Scientist: How does a small helical protein grip a surface that is largely hydrophobic but edged with charges of both signs? The target is a CBS domain-containing protein from a Candidatus Bathyarchaeota archaeon, and the binder is a 72-residue minibinder.

The target's sequence is: MEIRKIMVKKVKTVPMDTSVQKAVKIMNKNRINCLVVTYDERIAGIITERDLLERVLEKGKDPKETAVSEIMTRQVLVGKPTMELVEASKFMFEKKVKKLPIMEKNRLVGIVTLTDIARATCVDEETMKLIKQLSNMHTV

The starting design is: QKDDEVEFNDDDFYIIVYFLLKINEVFGGNKEKNSRRFREFERFFRRVKRKNRDTSATEIMERFEELVKKKQ

Predicted structure:
């Protein structure tokens, strides 16, 4: 099964000069825990809820006056939509990435997480609740 | 009560998802068999971590797979 089949195709992005406060509003409105940061329509970085905690709140930075470019992760590893789920899972483990933007012909076409990959497996409701609980122990 | 509170790290979750994909292939997407095997693995994983929290998730998975082979 290819990543294309399970990836989130509506990826939310913001420009590099977007304030952290505005980025948080976008994340809350869309109920998402990461944003892709762009410059000139290219991927410039990624920000996560963990980044907000560690790089904004813990550091005492003002969200209204801090741009996402100041706190984003700049070296974004990407995948292809033709990757198999097992291949993607192994890549994410080896590279220690929790979010994987998906690129096709220099275009951002989706994003996938380890939790999305887990949801693609066929398990009962009780087991899926357990998997979701395990994934949340590190992301919340 | 608190003995069930095994702390999972990022490496643990990566391996748990990888193992879930492997059992899904073994059972051809069979919901009940996948779920039963995963819950067996999860209980084993927690038991090993309680005894030695430094045991790598990869080692735990390999030990569990060996135990399953011996039952066959």
């Amino acid at each position: 099964m290819e990543i294309r089949k399970i990836m989130v195709k509506k990826v939310k992005t913001v420009p590099m000069d977007t304030s952290v406060q505005k980025a948080v509003k976008i994340m809350n409105k869309n109920r998402i825990n990461c944003l892709v940061v762009t410059y000139d329509e290219r991927i410039a970085g990624i920000i996560t809820e963990r980044d907000l905690l560690e790089r904004v709140l813990e550091k005492g930075k003002d969200p209204k006056e801090t741009a996402v470019s100041e706190i984003m992760t700049r070296q974004v590893l990407v995948g292809k939509p033709t990757m198999e789920l097992v291949e993607a899972s192994k890549f994410m483990f080896e590279k220690k990435v929790k979010k994987l933007p998906i690129m096709e012909k220099n275009r951002l076409v989706g994003i996938v997480t380890l939790t999305d990959i887990a949801r693609a497996t066929c398990v009962d409701e009780e087991t899926m609740k357990l998997i979701k609980q395990l994934s949340n122990m590190h992301t919340v | 009560q608190k003995d069930d509170e095994v702390e999972f790290n990022d490496d643990d979750f990566y391996i748990i998802v990888y193992f879930l994909l492997k059992i899904n292939e073994v059972f051809g997407g069979n919901k009940e068999k996948n779920s039963r095997r995963f819950r067996e693995f999860e209980r084993f994983f927690r038991r090993v971590k309680r005894k030695n929290r430094d045991t790598s998730a990869t080692e735990i998975m390999e030990r569990f797979e060996e135990l399953v082979k011996k039952k066959q």

Colleague: It has to cover the greasy parts while giving polar groups partners or access to water. The binder's first helix lies against target residues including V86, F93, L114 and I117, with K96 and K98 at one edge. Its second helix meets the target's C122 to D124 loop and the helix beyond. Every structure and effect here comes from comparing computed models of the complex, and none is measured.

Scientist: Does the candidate with F to L at position 38 retain, exceed or fall short of the starting design's binding?

Colleague: It falls far short in the prediction. F38, on the second helix, rests against the target's T127, L130 and I131. With leucine, the binder has no reliable placement at all. Both are hydrophobic, so the ring's size or flat shape probably matters. The starting design remains the baseline.

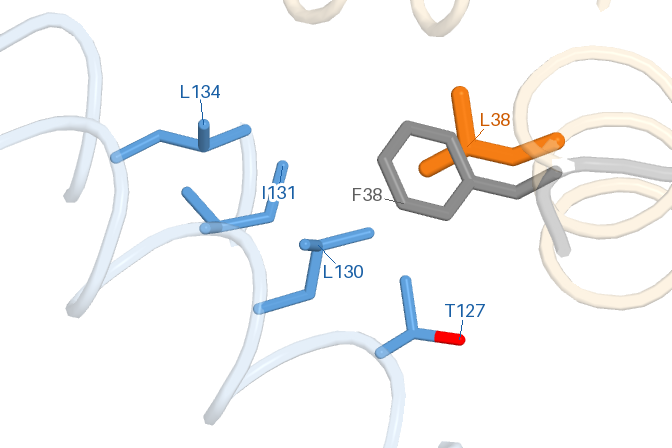
F to L at position 38 near the target's T127, L130 and I131, with the old side chain gray, the new one orange and target residues blue. These views use one predicted model apiece and draw its polar contacts as dashes; only those that persist from model to model count as bonds in the text.

Scientist: With F to Y at position 8, does the binder retain less affinity than the baseline?

Colleague: No, predicted affinity is about the same. F8, in the loop before the first helix, touches the target's L134 and M137, and its backbone hydrogen-bonds to H138. Tyrosine keeps only L134, suggesting that the other contacts contribute little. F8 stays.

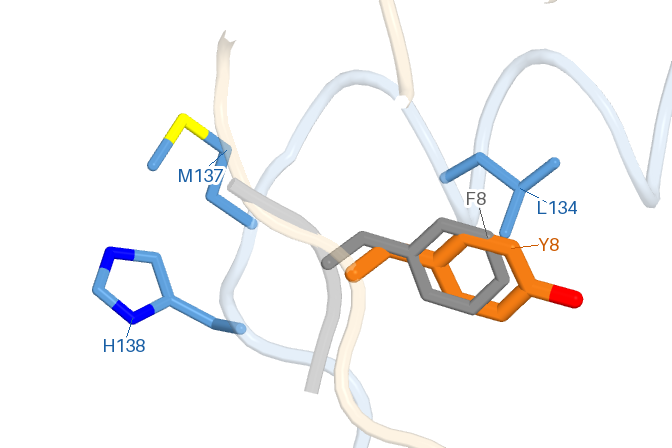
F to Y at position 8, with the target's L134, M137 and H138.

Scientist: True or false: with L to A at position 21, the binder no longer binds as well.

Colleague: False, it is predicted to bind better. L21, on the first helix, contacts the target's L85, V86, I117 and T121, while alanine reaches only L85 and V86. Elsewhere, the binder's Y14 gains a hydrogen bond to the target's K96 backbone, although N24 loses one to C122. Leucine may be too bulky to let the helix settle. A21 joins the baseline.

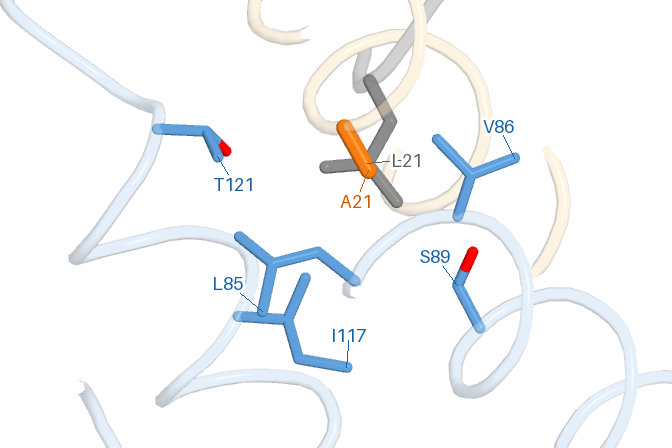
L to A at position 21, with the target's L85, V86, I117 and T121.

Scientist: What is the impact of F to L at position 13?

Colleague: Computed binding strength is essentially unaffected. F13, early in the first helix, lies against the target's L114, I131, L134 and S135. Leucine keeps them all and adds K98, so this patch does not seem to require an aromatic ring. With no clear gain, the baseline keeps F13.

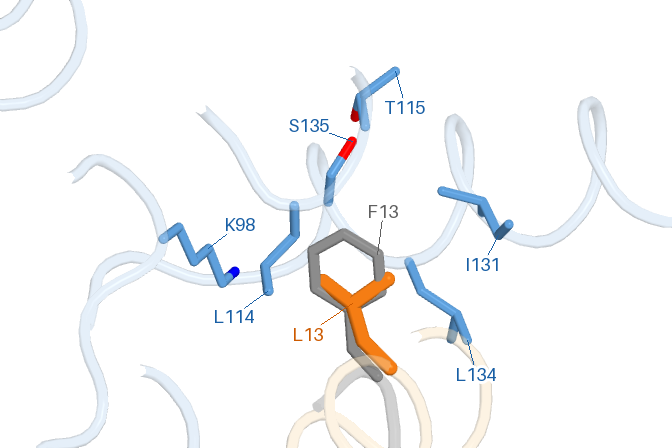
F to L at position 13, with the target's K98, L114, I131, L134 and S135.

Scientist: Would the candidate with K to P at position 22 bind less well?

Colleague: Yes, far less well in the model. K22 leans on the target's V86, and with proline no dependable binding arrangement emerges. Proline lacks the amide hydrogen needed for helical hydrogen bonding, so it probably distorts the first helix.

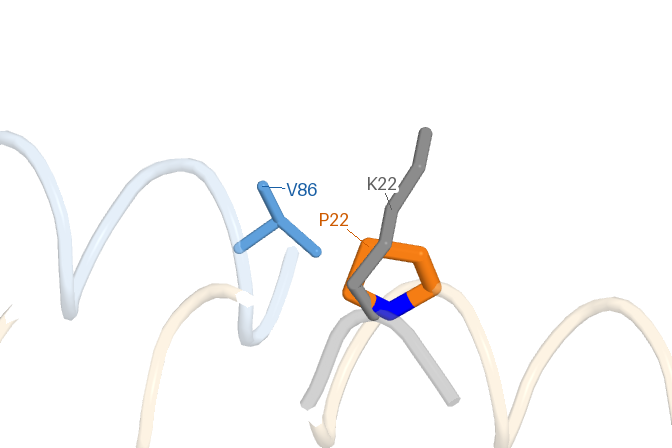
K to P at position 22, beside the target's V86.

Scientist: Is binding better after N to R at position 24, or not?

Colleague: Better, the prediction says. N24, late in the first helix, touches the target's T121. Arginine keeps that contact and hydrogen-bonds to the backbone of the target's A120, while the binder's L20 regains contact with T121. The longer side chain plausibly reaches a carbonyl that asparagine cannot. The baseline now carries A21 and R24.

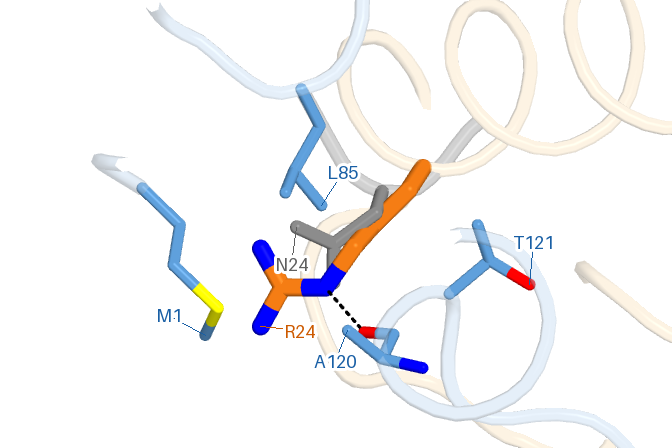
N to R at position 24, with the target's M1, A120 and T121.

Scientist: Does K to E at position 22 retain, exceed or fall short of that baseline's binding?

Colleague: It roughly retains it, as modelled. Glutamate only grazes the target's V86, where lysine rests against it, and the binder's R24 loses its bond to A120. Tolerance of a charge reversal suggests that proline's problem here is backbone geometry. K22 stays.

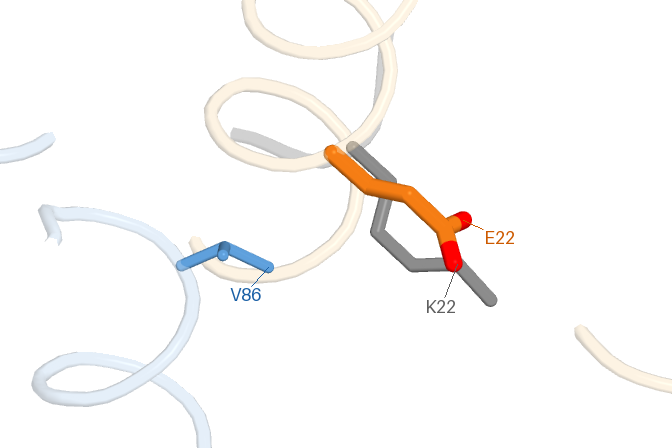
K to E at position 22, beside the target's V86.

Scientist: Does the candidate with F to E at position 13 retain less affinity?

Colleague: Yes, it is expected to retain less. Glutamate keeps phenylalanine's contacts with the target's K98, L114, L134 and S135, and even forms a salt bridge with K98. But placing a carboxylate among leucines means stripping away its water, which likely costs more than the bridge returns. That fits with uncharged leucine being tolerated here.

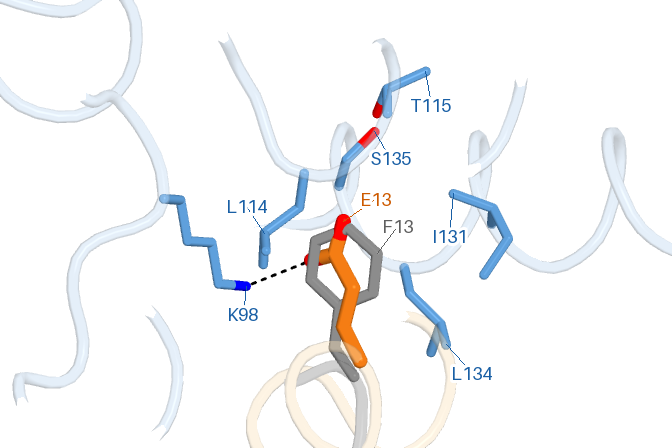
F to E at position 13, with the target's K98, L114, L134 and S135.

Scientist: True or false: R to A at position 46 leaves the binder binding less well.

Colleague: True, predicted binding is weaker. R46, on the second helix, only brushes the target's L130, and alanine makes no lasting contact. So small a difference does not explain the result. Arginine might help through longer-range attraction to the target's acidic residues, but that is a guess.

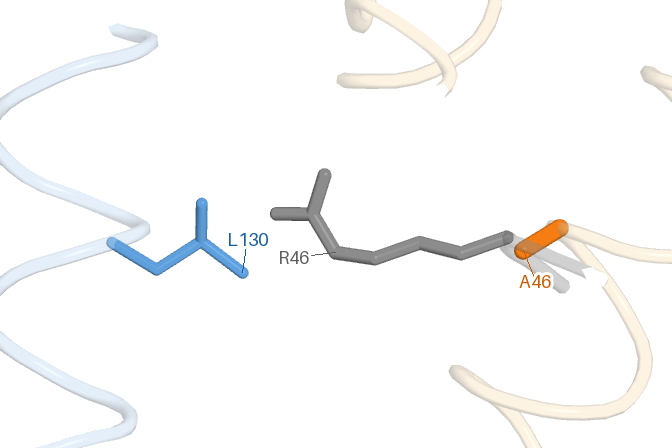
R to A at position 46, near the target's L130.

Scientist: How does Y to D at position 14 affect binding strength?

Colleague: It decreases in the model. Y14, on the first helix, nestles among the target's M92, F93, K96, V97, K98 and L114, and hydrogen-bonds to the backbone of K96 and V97. Aspartate keeps F93 and L114 and forms a salt bridge with K98, but loses the hydrogen bonds. A charge pair apparently cannot replace tyrosine's combination of ring and hydroxyl.

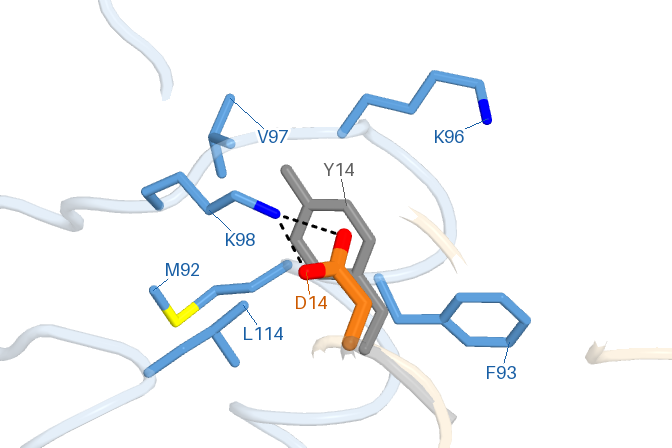
Y to D at position 14, with the target's M92, F93, K96, V97, K98 and L114.

Scientist: Would Y to S at position 18 make it bind less well?

Colleague: Yes, predicted binding is much weaker. One helical turn on, Y18 covers the target's V86, S89 and K90. Serine loses V86 and only skims S89, K90 and F93. It still has a hydroxyl, so what it lacks is probably the ring's reach and broad surface.

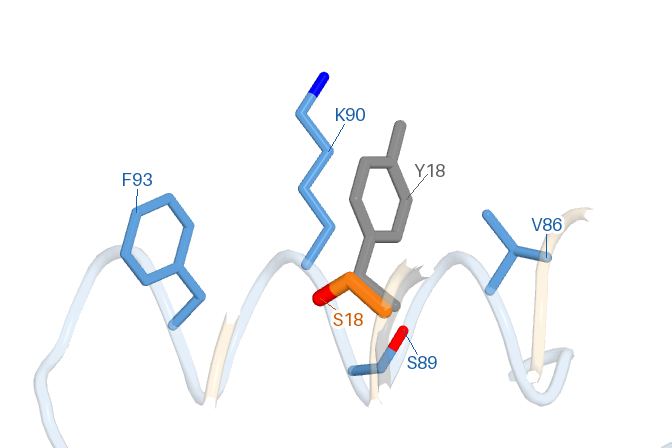
Y to S at position 18, with the target's V86, S89, K90 and F93.

Scientist: Is binding better after K to Y at position 31?

Colleague: No, it is computed to be worse. K31, early in the second helix, runs along the target's C122, V123 and D124. Tyrosine touches only V123, and the binder's N34 loses its hydrogen bond to the C122 backbone. A stiff, neutral ring seems less suited to this acidic loop than a flexible, positive chain.

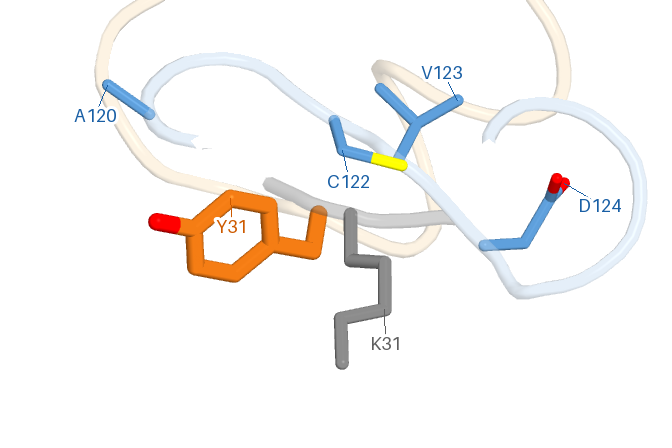
K to Y at position 31, with the target's C122, V123 and D124.

Scientist: Does S to A at position 35 match, exceed or fall short of the baseline?

Colleague: It falls short in predicted binding. S35, on the second helix, sits against the target's D124 and hydrogen-bonds to its backbone. Alanine touches V123 instead, and the binder's K31 slips away from V123 and D124. The serine hydroxyl likely helps hold this helix against the loop.

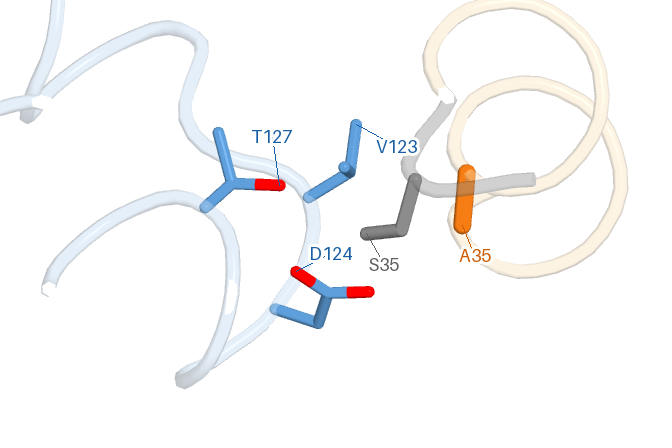
S to A at position 35, with the target's V123, D124 and T127.

Scientist: With R to P at position 24, does it retain less affinity?

Colleague: Yes, less, according to the model. Arginine's hydrogen bond to the target's A120 and its contact with T121 both disappear, and proline finds no stable partner. The binder's L20 and E25 also lose contacts, so a disturbed helix may add to the cost of lost reach.

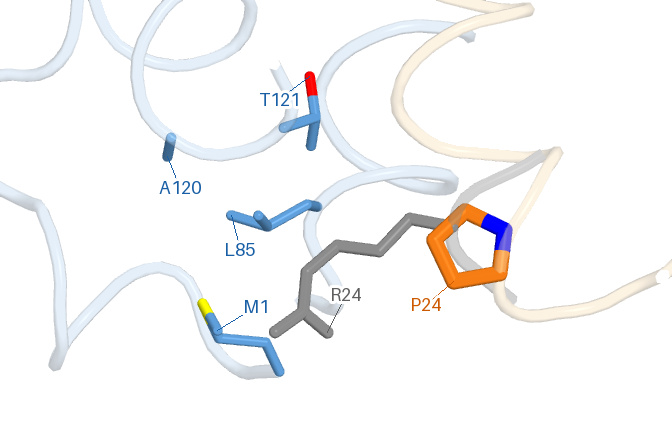
R to P at position 24, with the target's M1, A120 and T121.

Scientist: True or false: with V to L at position 17, it no longer binds as well.

Colleague: True, and the predicted loss is large. V17, midway along the first helix, fits against the target's L114, I117 and A118. Leucine is larger yet loses I117, and contacts at the binder's F8, D10 and K31 go too. I infer a snug space where extra bulk shifts the whole binder.

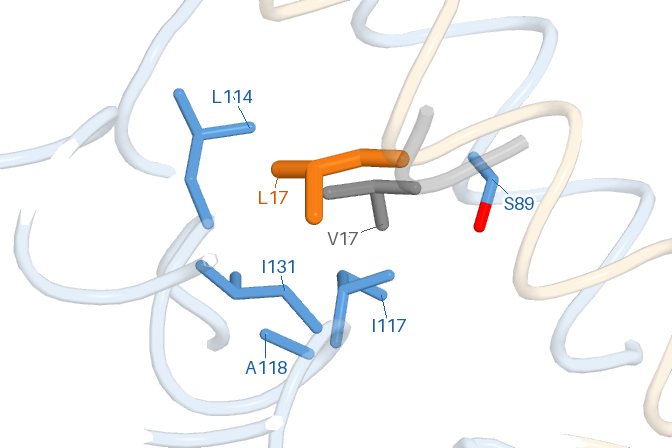
V to L at position 17, with the target's L114, I117 and A118.

Scientist: What is the impact of E to R at position 42?

Colleague: Modelled binding strength decreases. E42, on the second helix, hardly reaches the target's L130. Arginine forms a salt bridge with the target's D124, touches E126 and hydrogen-bonds to T127. However, the binder's V17 loses A118 and its Y18 loses S89, so these polar gains may come at the expense of the first helix's fit.

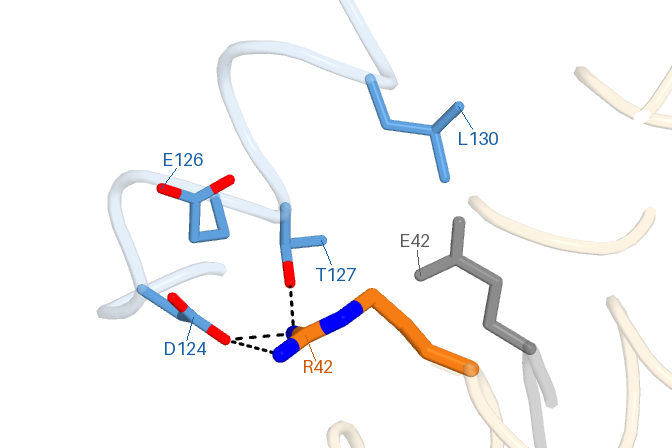
E to R at position 42, with the target's D124, E126, T127 and L130.

Scientist: Would the candidate with K to R at position 31 bind less well?

Colleague: No, it is predicted to bind better. Arginine touches the same target residues as lysine, C122, V123 and D124, so the contacts alone do not explain the gain. Unlike tyrosine, it keeps the flexibility and positive charge, and its broad guanidinium group may lie better along the loop. R31 joins the baseline.

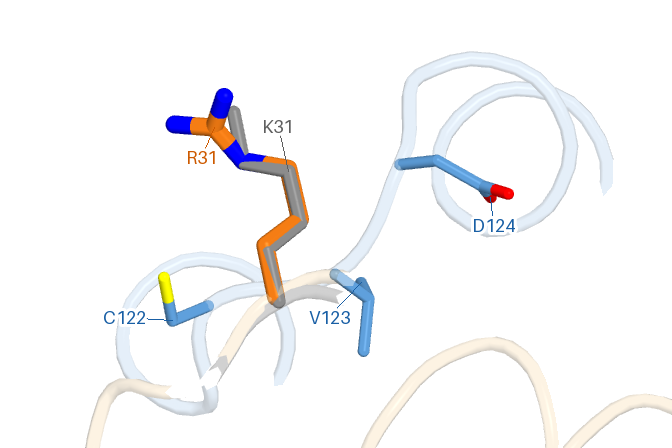
K to R at position 31, with the target's C122, V123 and D124.

Scientist: Which design is best overall?

Colleague: The one with three substitutions: L to A at position 21, N to R at position 24 and K to R at position 31. Its interface is confidently modelled, and it is predicted to bind far better than the starting design.

Its sequence is: QKDDEVEFNDDDFYIIVYFLAKIREVFGGNREKNSRRFREFERFFRRVKRKNRDTSATEIMERFEELVKKKQ

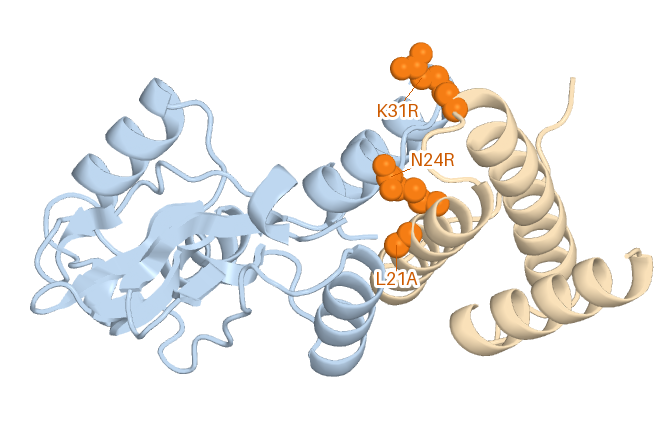
The whole final complex, with the target pale blue, the binder pale orange and the side chains that differ from the start as orange spheres.

Scientist: So what does this target want from a binder?

Colleague: The predictions favor a first helix with closely matched side chains: tyrosines at 14 and 18, a hydrophobic residue at 13, compact valine at 17 and small alanine at 21. Arginine at 24 reaches the target's backbone. On the second helix, they favor arginine at 31 and serine at 35 against the target's C122 to D124 loop, phenylalanine at 38 against T127 and L130, and, for unclear reasons, arginine at 46. Binder positions 8 and 22 allow some variation.

They disfavor proline in the first helix, extra bulk at 17 or 21, smaller side chains at 18 or 38, and tyrosine at 31. They also warn against chasing salt bridges: those introduced at 13, 14 and 42 all come with weaker predicted binding.